# Mutating an antibody Fv against a DUF2922 protein

The target is a DUF2922 domain-containing protein from Bacillota: MSKSLVMSFFNEQGKKTSIKVENVKEGITDLEVKNAMTAIIAKNVFTSKSGDLKSIDAAHILDSSTTELQVK

The starting Fv, with VH and VL each numbered sequentially: VH: QVQLVQSGAEVKKPGASVKVSCKASGYTFFLSEANWVRQAPGQGLEWMGWIWPIFDSTDYAQKVQGRVTMTADTSTSTAYMDLRSLRSDDTAVYYCARLHVTEDGDIHYVWGQGTTVTVSS VL: DIVMTQTPLSLSVTPGQPASISCKSSQSIPKSSPYNSLYWYLQKPGQPPQLLIYEISKRDSGVPDRFSGSGSGTDFTLKISRVEAEDVGIYYCMQSKGSTLTFGQGTKVEIK

In silico complex, binder last:
């Protein structure tokens, strides 16, 4: 079972953009995620790659699993 | 409580490489920002660069550009600094320092205990 | 590039007397910016730097109130109202801006 963190932001043009982080550790709290998103906006070091990030929209955990099918 | 624990002291010859680790514990999230700062004996603090581990994004000080690689393993909450082509003036204590956002939204930096690297013939 | 200049570089203080350390930045530091702020650290012998003051004037948890930070623009000051033996060490100002951390040269404080 694999958990991913999806963080959604509004950019300077009011459009949504998301950053997905794979294989996040267990026990992530809402406060930890909010603090990370705040730091991402504050440091502004990723704007050239993802556009200019301005504010927090939302975040969620994507929990996924794989079931192999027998097709042979 | 956020804590940063660094790898042990290293003794190297000129021309060798050293790799220092910095492991976060407590509720440090993602190791999304780790700074490396060094201090030569009797000297001040010198910023070497930083990495935001979850994005593998780096920026290096001009003085060490081309000789340093900063990496991270988010699954183990560990950041690494690899310094190559060592010279005697690379002898220093190497610190990792990490941005921490408090509950009030203030920005602090938490520091590791330091790793002594000695480069001698 | 930012340059942080500390004065004095060395300070010898009689126990119980005040001390004052100046830090000047080549770039202005906005008063309420979390991205571009001024910090003060104390480094005791054999230890990593210990945070005293963040955001120009806010004391870190557990830091005695005899430590105070002040200043604006490019000029900043750390004051110790009554120097005690445990305050011996090297004091650094640090400016954070974007990804870069820039330190002053350090001020060695000794008891005499």
């Amino acid at each position: 079972m694999s958990k991913s963190l999806v963080m959604s932001f509004f950019n300077e043009q009011g459009k949504k953009t998301s950053i997905k982080v794979e294989n996040v550790k267990e026990g992530i709290t809402d406060l930890e995620v909010k603090n990370a998103m705040t730091a991402i906006i504050a440091k502004n070091v990723f704007t050239s790659k993802s556009g200019d990030l301005k504010s927090i929209d939302a975040a969620h955990i994507l929990d996924s699993s794989t079931t192999e099918l027998q097709v042979k | 409580q956020v804590q940063l624990v660094q790898s042990g002291a290293e003794v190297k010859k000129p021309g060798a490489s050293v790799k220092v680790s910095c492991k976060a514990s407590g509720y440090t999230f993602f190791l999304s920002e780790a700074n490396w700062v060094r201090q030569a004996p009797g000297q001040g603090l010198e910023w070497m660069g930083w990495i935001w581990p979850i994005f593998d994004s780096t920026d290096y000080a001009q003085k060490v550009q081309g000789r340093v690689t900063m990496t991270a393993d988010t699954s183990t909450s560990t950041a690494y600094m690899d310094l190559r082509s060592l010279r005697s003036d690379d002898t220093a204590v190497y610190y990792c320092a990490r941005l921490h956002v408090t509950e009030d939204g203030d920005i602090h930096y938490v520091w590791g205990q330091g790793t002594t690297v000695t480069v001698s013939s | 590039d930012i340059v942080m200049t500390q004065t004095p570089l060395s300070l010898s203080v009689t126990p119980g007397q005040p001390a004052s350390i100046s830090c000047k930045s080549s770039q202005s530091i906005p008063k309420s910016s979390p991205y571009n702020s001024l910090y003060w650290y104390l480094q005791k012998p054999g230890q990593p730097p210990q945070l005293l003051i963040y955001e120009i004037s806010k004391r870190d948890s557990g830091v005695p109130d005899r430590f105070s930070g002040s200043g604006s623009g490019t000029d900043f000051t750390l004051k110790i109202s009554r120097v005690e033996a445990e305050d011996v060490g090297i004091y650094y100002c640090m400016q954070s801006k974007g990804s870069t951390l820039t330190f002053g040269q350090g001020t060695k404080v000794e008891i005499k």

All structures and effects on binding here are computed by a model, not measured.

## The VH loops and their VL neighbours

The first mutant has arginine in place of VH Trp52 and serine in place of VH Thr102. The tryptophan lies against target Ala39, Ile40, Lys43, Val45 and Phe46, while the threonine only grazes target Asn35. The pair is predicted to destabilize the complex. The model finds no reliable binding position, perhaps because arginine brings a positive charge to a greasy patch beside a lysine.

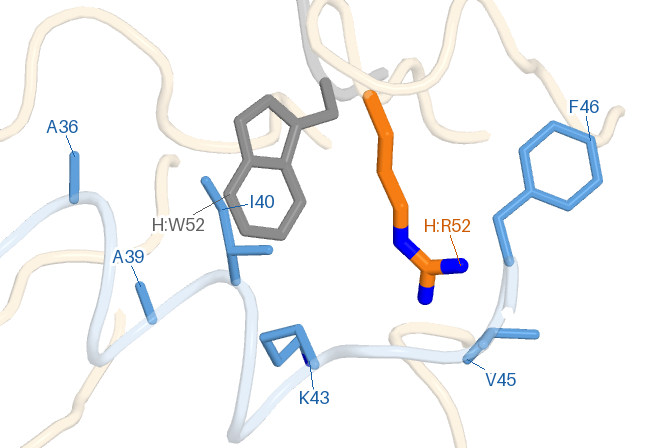
Arginine (orange) in place of VH Trp52 (gray), with target residues in blue, including Ile40, Lys43 and Phe46. Each close-up shows one of several predicted models, with close polar atoms joined by dashes; the text goes by what most predictions agree on, which may be fewer bonds.

Next come aspartate in place of VH Glu103, which touches target Leu31, and leucine in place of VL Asn36, which has no lasting contact. This is a better predicted binder and becomes the working design. Neither new residue holds onto the target, so the benefit may be indirect. VH Leu99 gains target Ala39 and VL Ser96 hydrogen-bonds to target Lys43, although VH Phe30 leaves target Val21 and Val24.

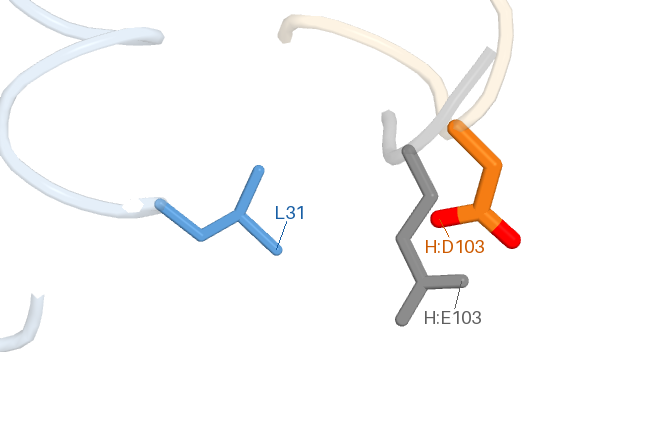
Aspartate in place of VH Glu103, with target Leu31.

VH Val101 rests on Asn35 and Thr38 of a target helix. With phenylalanine in its place, the Fv is less likely to bind, by the model. The ring trades Thr38 for target Ala39 and the binder shifts, drawing VH Leu99 off target Ala39 and Lys43. The ring may be too bulky to let its neighbours settle.

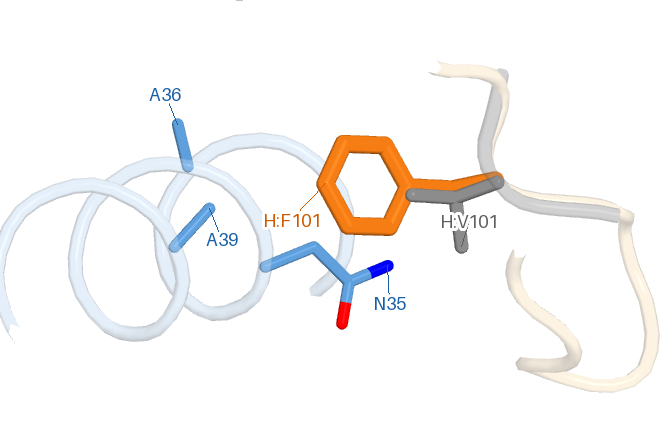
Phenylalanine in place of VH Val101 near target Asn35, Ala36 and Ala39, with the old binder laid onto the new pose.

Lysine in place of VH Tyr109 is paired with methionine in place of VL Tyr35. The first tyrosine hydrogen-bonds to target Lys43, and the second covers target Ala42. The result is a poorer predicted binder, with no dependable pose. Repulsion between lysines and the loss of ring packing are both plausible causes.

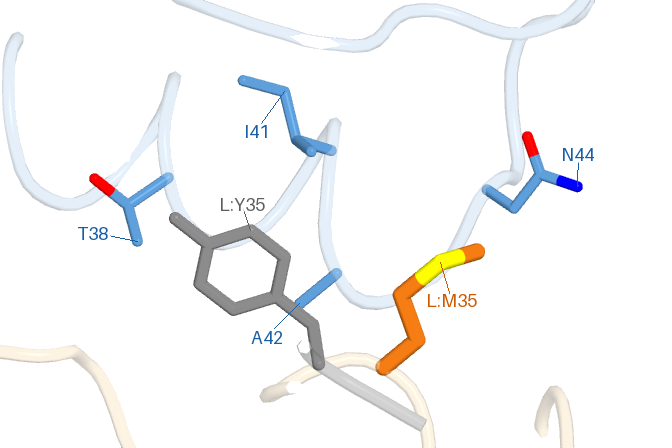
Methionine in place of VL Tyr35, with target Thr38, Ile41, Ala42 and Asn44.

## CDR-H1 and the surrounding loops

VH Phe29 only brushes target Glu32. Arginine in its place leaves predicted binding about the same and is not kept. It skims target Glu26, Gly27 and Glu32 without forming a salt bridge, suggesting that being near opposite charges is not enough.

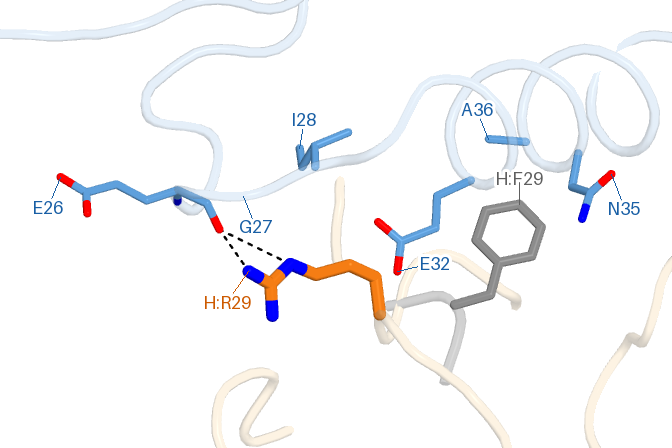
Arginine in place of VH Phe29, near target Glu26, Gly27 and Glu32.

Another mutant puts isoleucine in place of VH Leu31, which touches target Ala36, and glutamate in place of VL Gly98, whose backbone hydrogen-bonds to target Lys43. Together they are predicted to destabilize the complex, and the pose becomes uncertain. Glycine may allow a backbone shape that glutamate resists, but the two mutations cannot be separated.

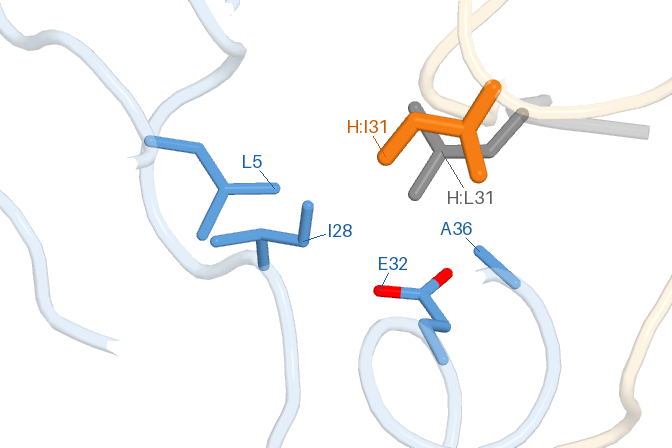
Isoleucine in place of VH Leu31, with target Leu5, Ile28, Glu32 and Ala36.

Isoleucine in place of VH Ala34, which has no steady target partner, comes with leucine in place of VH Val101, the contact for target Asn35 and Thr38. By the model, this mutant is less likely to bind. Leucine keeps only Asn35, and the binder shifts much as it does with phenylalanine. That again suggests a size limit, although the isoleucine may contribute.

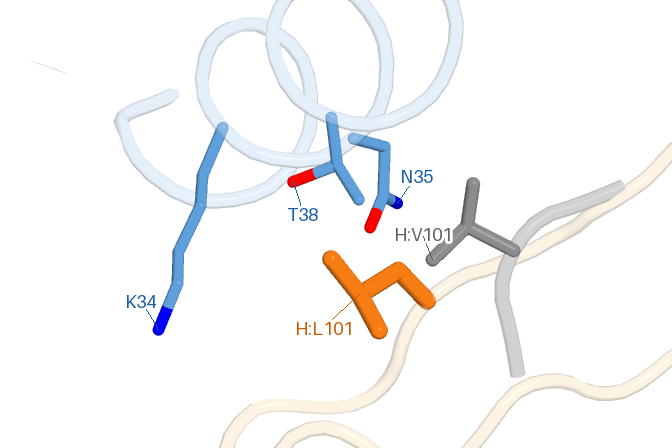
Leucine in place of VH Val101, with target Lys34, Asn35 and Thr38.

Now methionine goes in place of VH Leu31, beside target Ala36, and valine in place of VH Phe55, which spans target Ile19, Val21, Ile40 and Phe46. Predicted binding is essentially unchanged, so the working design stays. In a shifted pose, valine keeps just Ile40 and Phe46, while methionine adds target Leu5. Gains and losses may cancel.

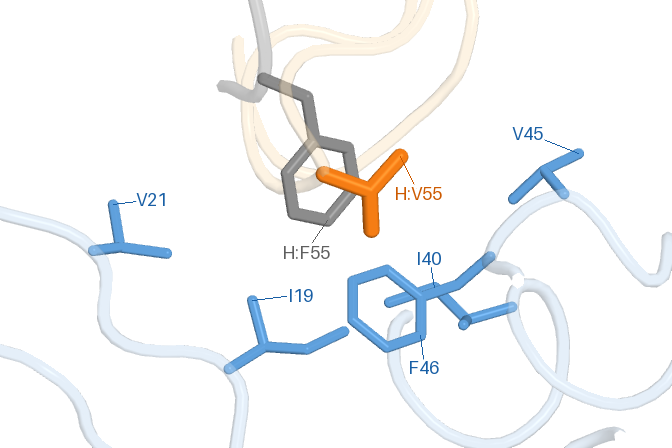
Valine in place of VH Phe55, near target Ile19, Val21, Ile40 and Phe46.

Tyrosine in place of VH Leu31 changes the partner of target Ala36 on its own. It is predicted to stabilize the complex and joins the working design. The ring meets Ile28 in a target loop, and its longer reach probably gives it hydrophobic surface that leucine misses.

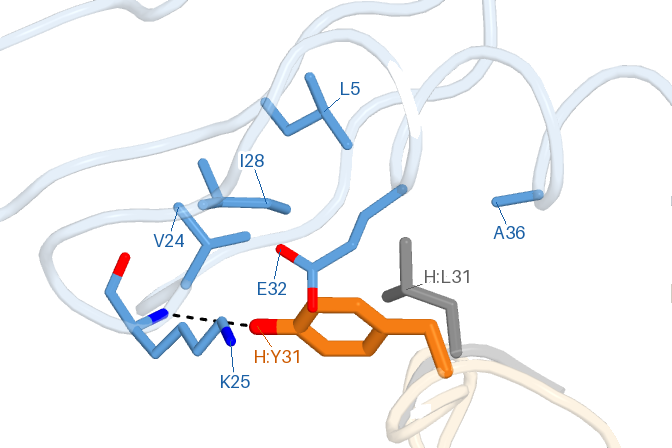
Tyrosine in place of VH Leu31, near target Lys25, Ile28 and Ala36.

## Around the target helix

Valine in place of VH His100, which makes no persistent target contact, is combined with phenylalanine in place of VH Val101, still on target Asn35 and Thr38. This is a far poorer predicted binder, and the model cannot place it reliably. The ring is already suspect, and losing the histidine might also reshape CDR-H3.

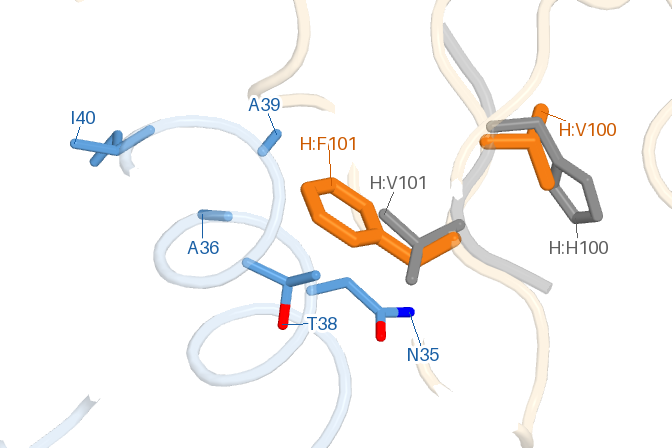
Phenylalanine in place of VH Val101 and valine in place of VH His100, overlaid on the earlier pose near target Asn35, Thr38 and Ala39.

The following mutant carries phenylalanine in place of both VH Trp52 and VH Val101, altering the contacts with the target's Ile40 patch and with its Asn35 and Thr38. It is predicted to destabilize the complex severely. No trustworthy pose emerges to show which mutation matters more.

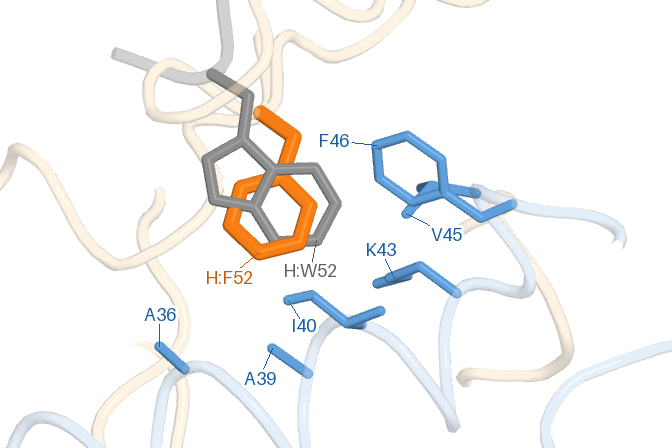
Phenylalanine in place of VH Trp52 in the double mutant, near target Ala39, Ile40 and Lys43.

Phenylalanine in place of VH Trp52 is then tried alone, where tryptophan covers target Ala39, Ile40, Lys43, Val45 and Phe46. The model finds it much less likely to bind. The smaller ring loses Lys43 and Phe46, VH Leu99 and Tyr109 also release Lys43, and VH Ile107 leaves target Ala42. Tryptophan's broad double ring appears to support contacts beyond its own.

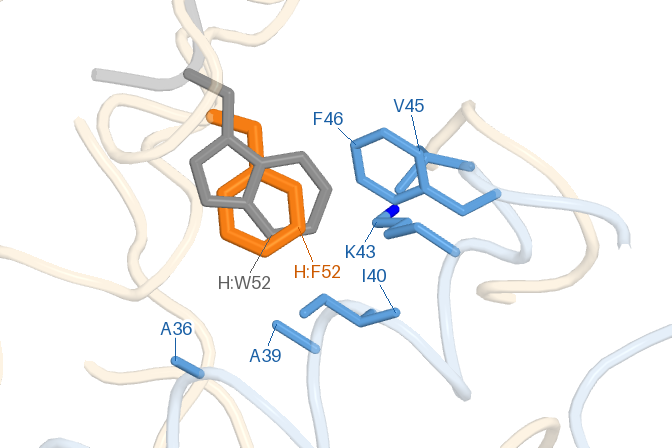
Phenylalanine alone in place of VH Trp52, near target Ile40, Lys43 and Phe46.

Phenylalanine in place of VH Val101 also returns alone, replacing the contact with target Asn35 and Thr38 now that VH Tyr31 is present. It makes a much poorer predicted binder. The ring again takes target Asn35 and Ala39, while VH Leu99 loses Ala39, VH Ile107 loses Ala42 and VL Tyr35 loses Ile41. Extra bulk at one point seems to loosen packing along the helix.

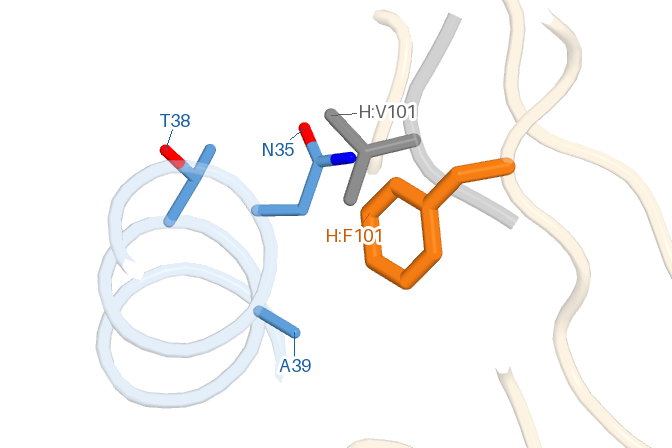
Phenylalanine in place of VH Val101, with target Asn35, Thr38 and Ala39.

Asparagine in place of VL Leu36 restores the starting residue at a position without steady target contact. Predicted binding holds about level, and leucine stays. Asparagine makes no lasting contact either, which hints that the earlier gain owes more to VH Asp103.

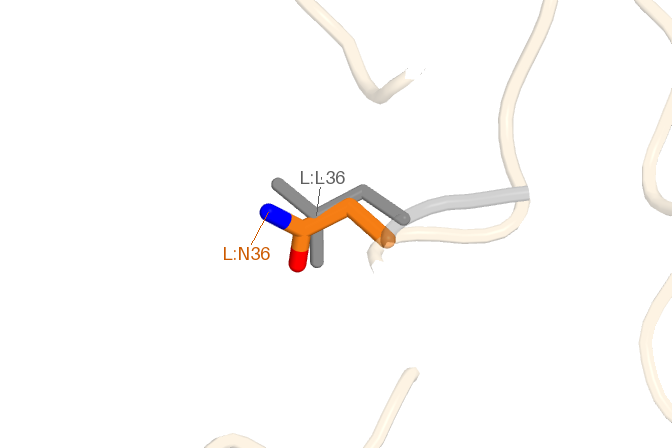
Asparagine in place of VL Leu36, with no target residue close enough to draw.

Methionine in place of VH Trp52 puts a flexible chain where the ring covers target Ile40, Lys43 and their neighbours. The mutation is predicted to destabilize the complex. Methionine reaches only target Ala39 and Ile40, and the binder shifts. VH Trp50 picks up Lys43 as VH Leu99 and Tyr109 lose it. Hydrophobicity alone apparently cannot replace tryptophan's size and shape.

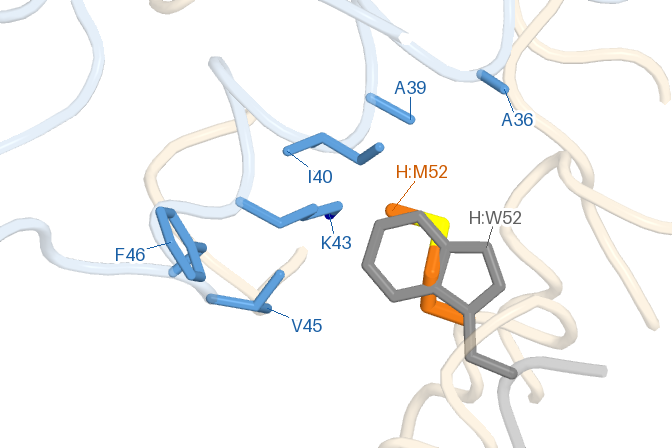
Methionine in place of VH Trp52, near target Ala39, Ile40 and Lys43.

## CDR-H1 and the Lys43 region

Tyrosine goes in place of both VH Phe30, which now has no steady target contact, and VL Ser96, which just grazes target Lys43. This mutant is more likely to bind, by the model, and becomes the working design. VH Tyr30 lies against target Lys25 and Ile28 and hydrogen-bonds to the Lys25 backbone. VL Tyr96 covers target Ala42 and Lys43 and bonds to that lysine through its own backbone, although VH Tyr109 loses its bond there. Both rings seem to fill underused space, but neither is tested alone.

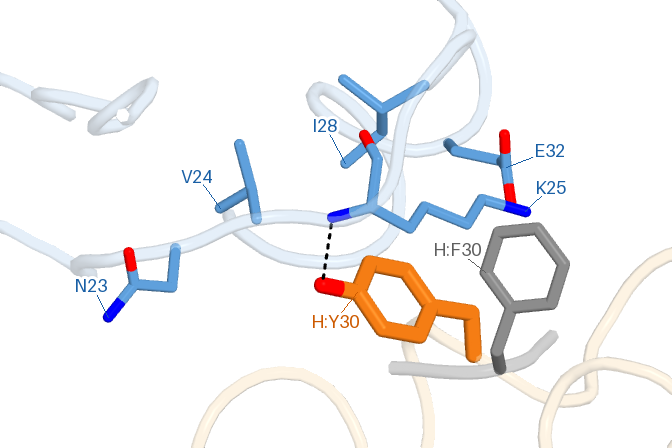
Tyrosine in place of VH Phe30, near target Val24, Lys25 and Ile28.

Leucine in place of VH Tyr31 is paired with phenylalanine in place of VH Trp52. At this stage the tyrosine touches target Asn35 and Ala36, and the tryptophan touches target Ala39, Ile40 and Lys43. The mutant is a far poorer predicted binder, without a reliable pose. Both mutations probably cost something, since the single mutants favor tyrosine and tryptophan at these positions.

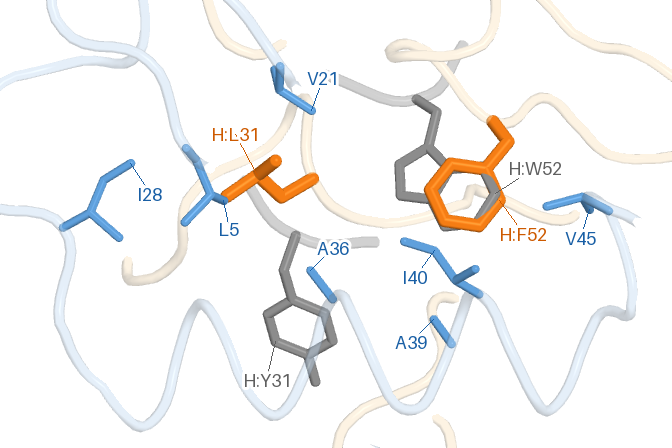
Phenylalanine in place of VH Trp52 and leucine in place of VH Tyr31, near target Ile28, Ala36 and Ile40.

## The whole interface

The best design carries VH Tyr30, Tyr31 and Asp103 with VL Leu36 and Tyr96. It is a far better predicted binder than the starting Fv, though the model is only moderately confident of its interface.

Its sequence: VH: QVQLVQSGAEVKKPGASVKVSCKASGYTFYYSEANWVRQAPGQGLEWMGWIWPIFDSTDYAQKVQGRVTMTADTSTSTAYMDLRSLRSDDTAVYYCARLHVTDDGDIHYVWGQGTTVTVSS VL: DIVMTQTPLSLSVTPGQPASISCKSSQSIPKSSPYLSLYWYLQKPGQPPQLLIYEISKRDSGVPDRFSGSGSGTDFTLKISRVEAEDVGIYYCMQYKGSTLTFGQGTKVEIK

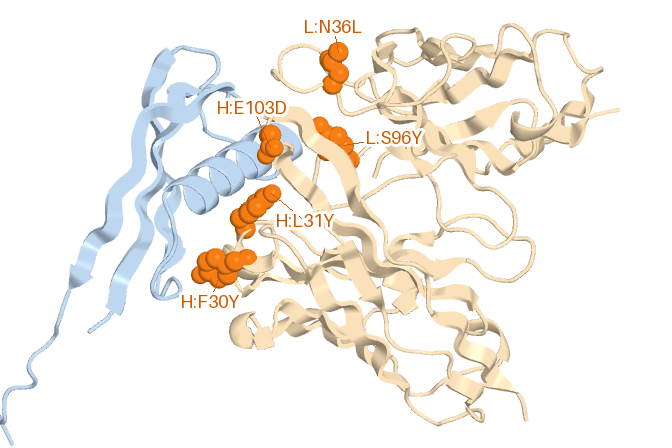
The final complex, with the target pale blue, the binder pale orange and the side chains that differ from the start as orange spheres.

The predictions favor large aromatic residues over the target's hydrophobic patch. VH Trp52 on target Ala39, Ile40 and Lys43 is the clearest preference. VH Phe55 extends that cover to target Met7, Ile19, Val21 and Phe46, though valine is tolerated there alongside VH Met31. Tyrosines at VH 30 and 31 suit the stretch from target Lys25 to Ala36.

They also favor surrounding target Lys43 with both polar and nonpolar partners: a salt bridge from VH Glu33, backbone hydrogen bonds from VL Tyr96 and Gly98, and packing from VH Leu99. Along the helix, compact VH Val101 fits target Asn35 and Thr38, while VH Ile107 and VL Tyr35 cover target Ala42.

By the model, the things to avoid are a smaller side chain at VH 52 and a bulkier one at VH 101. New charges around target Lys43 also deserve caution, though that evidence comes only from double mutants.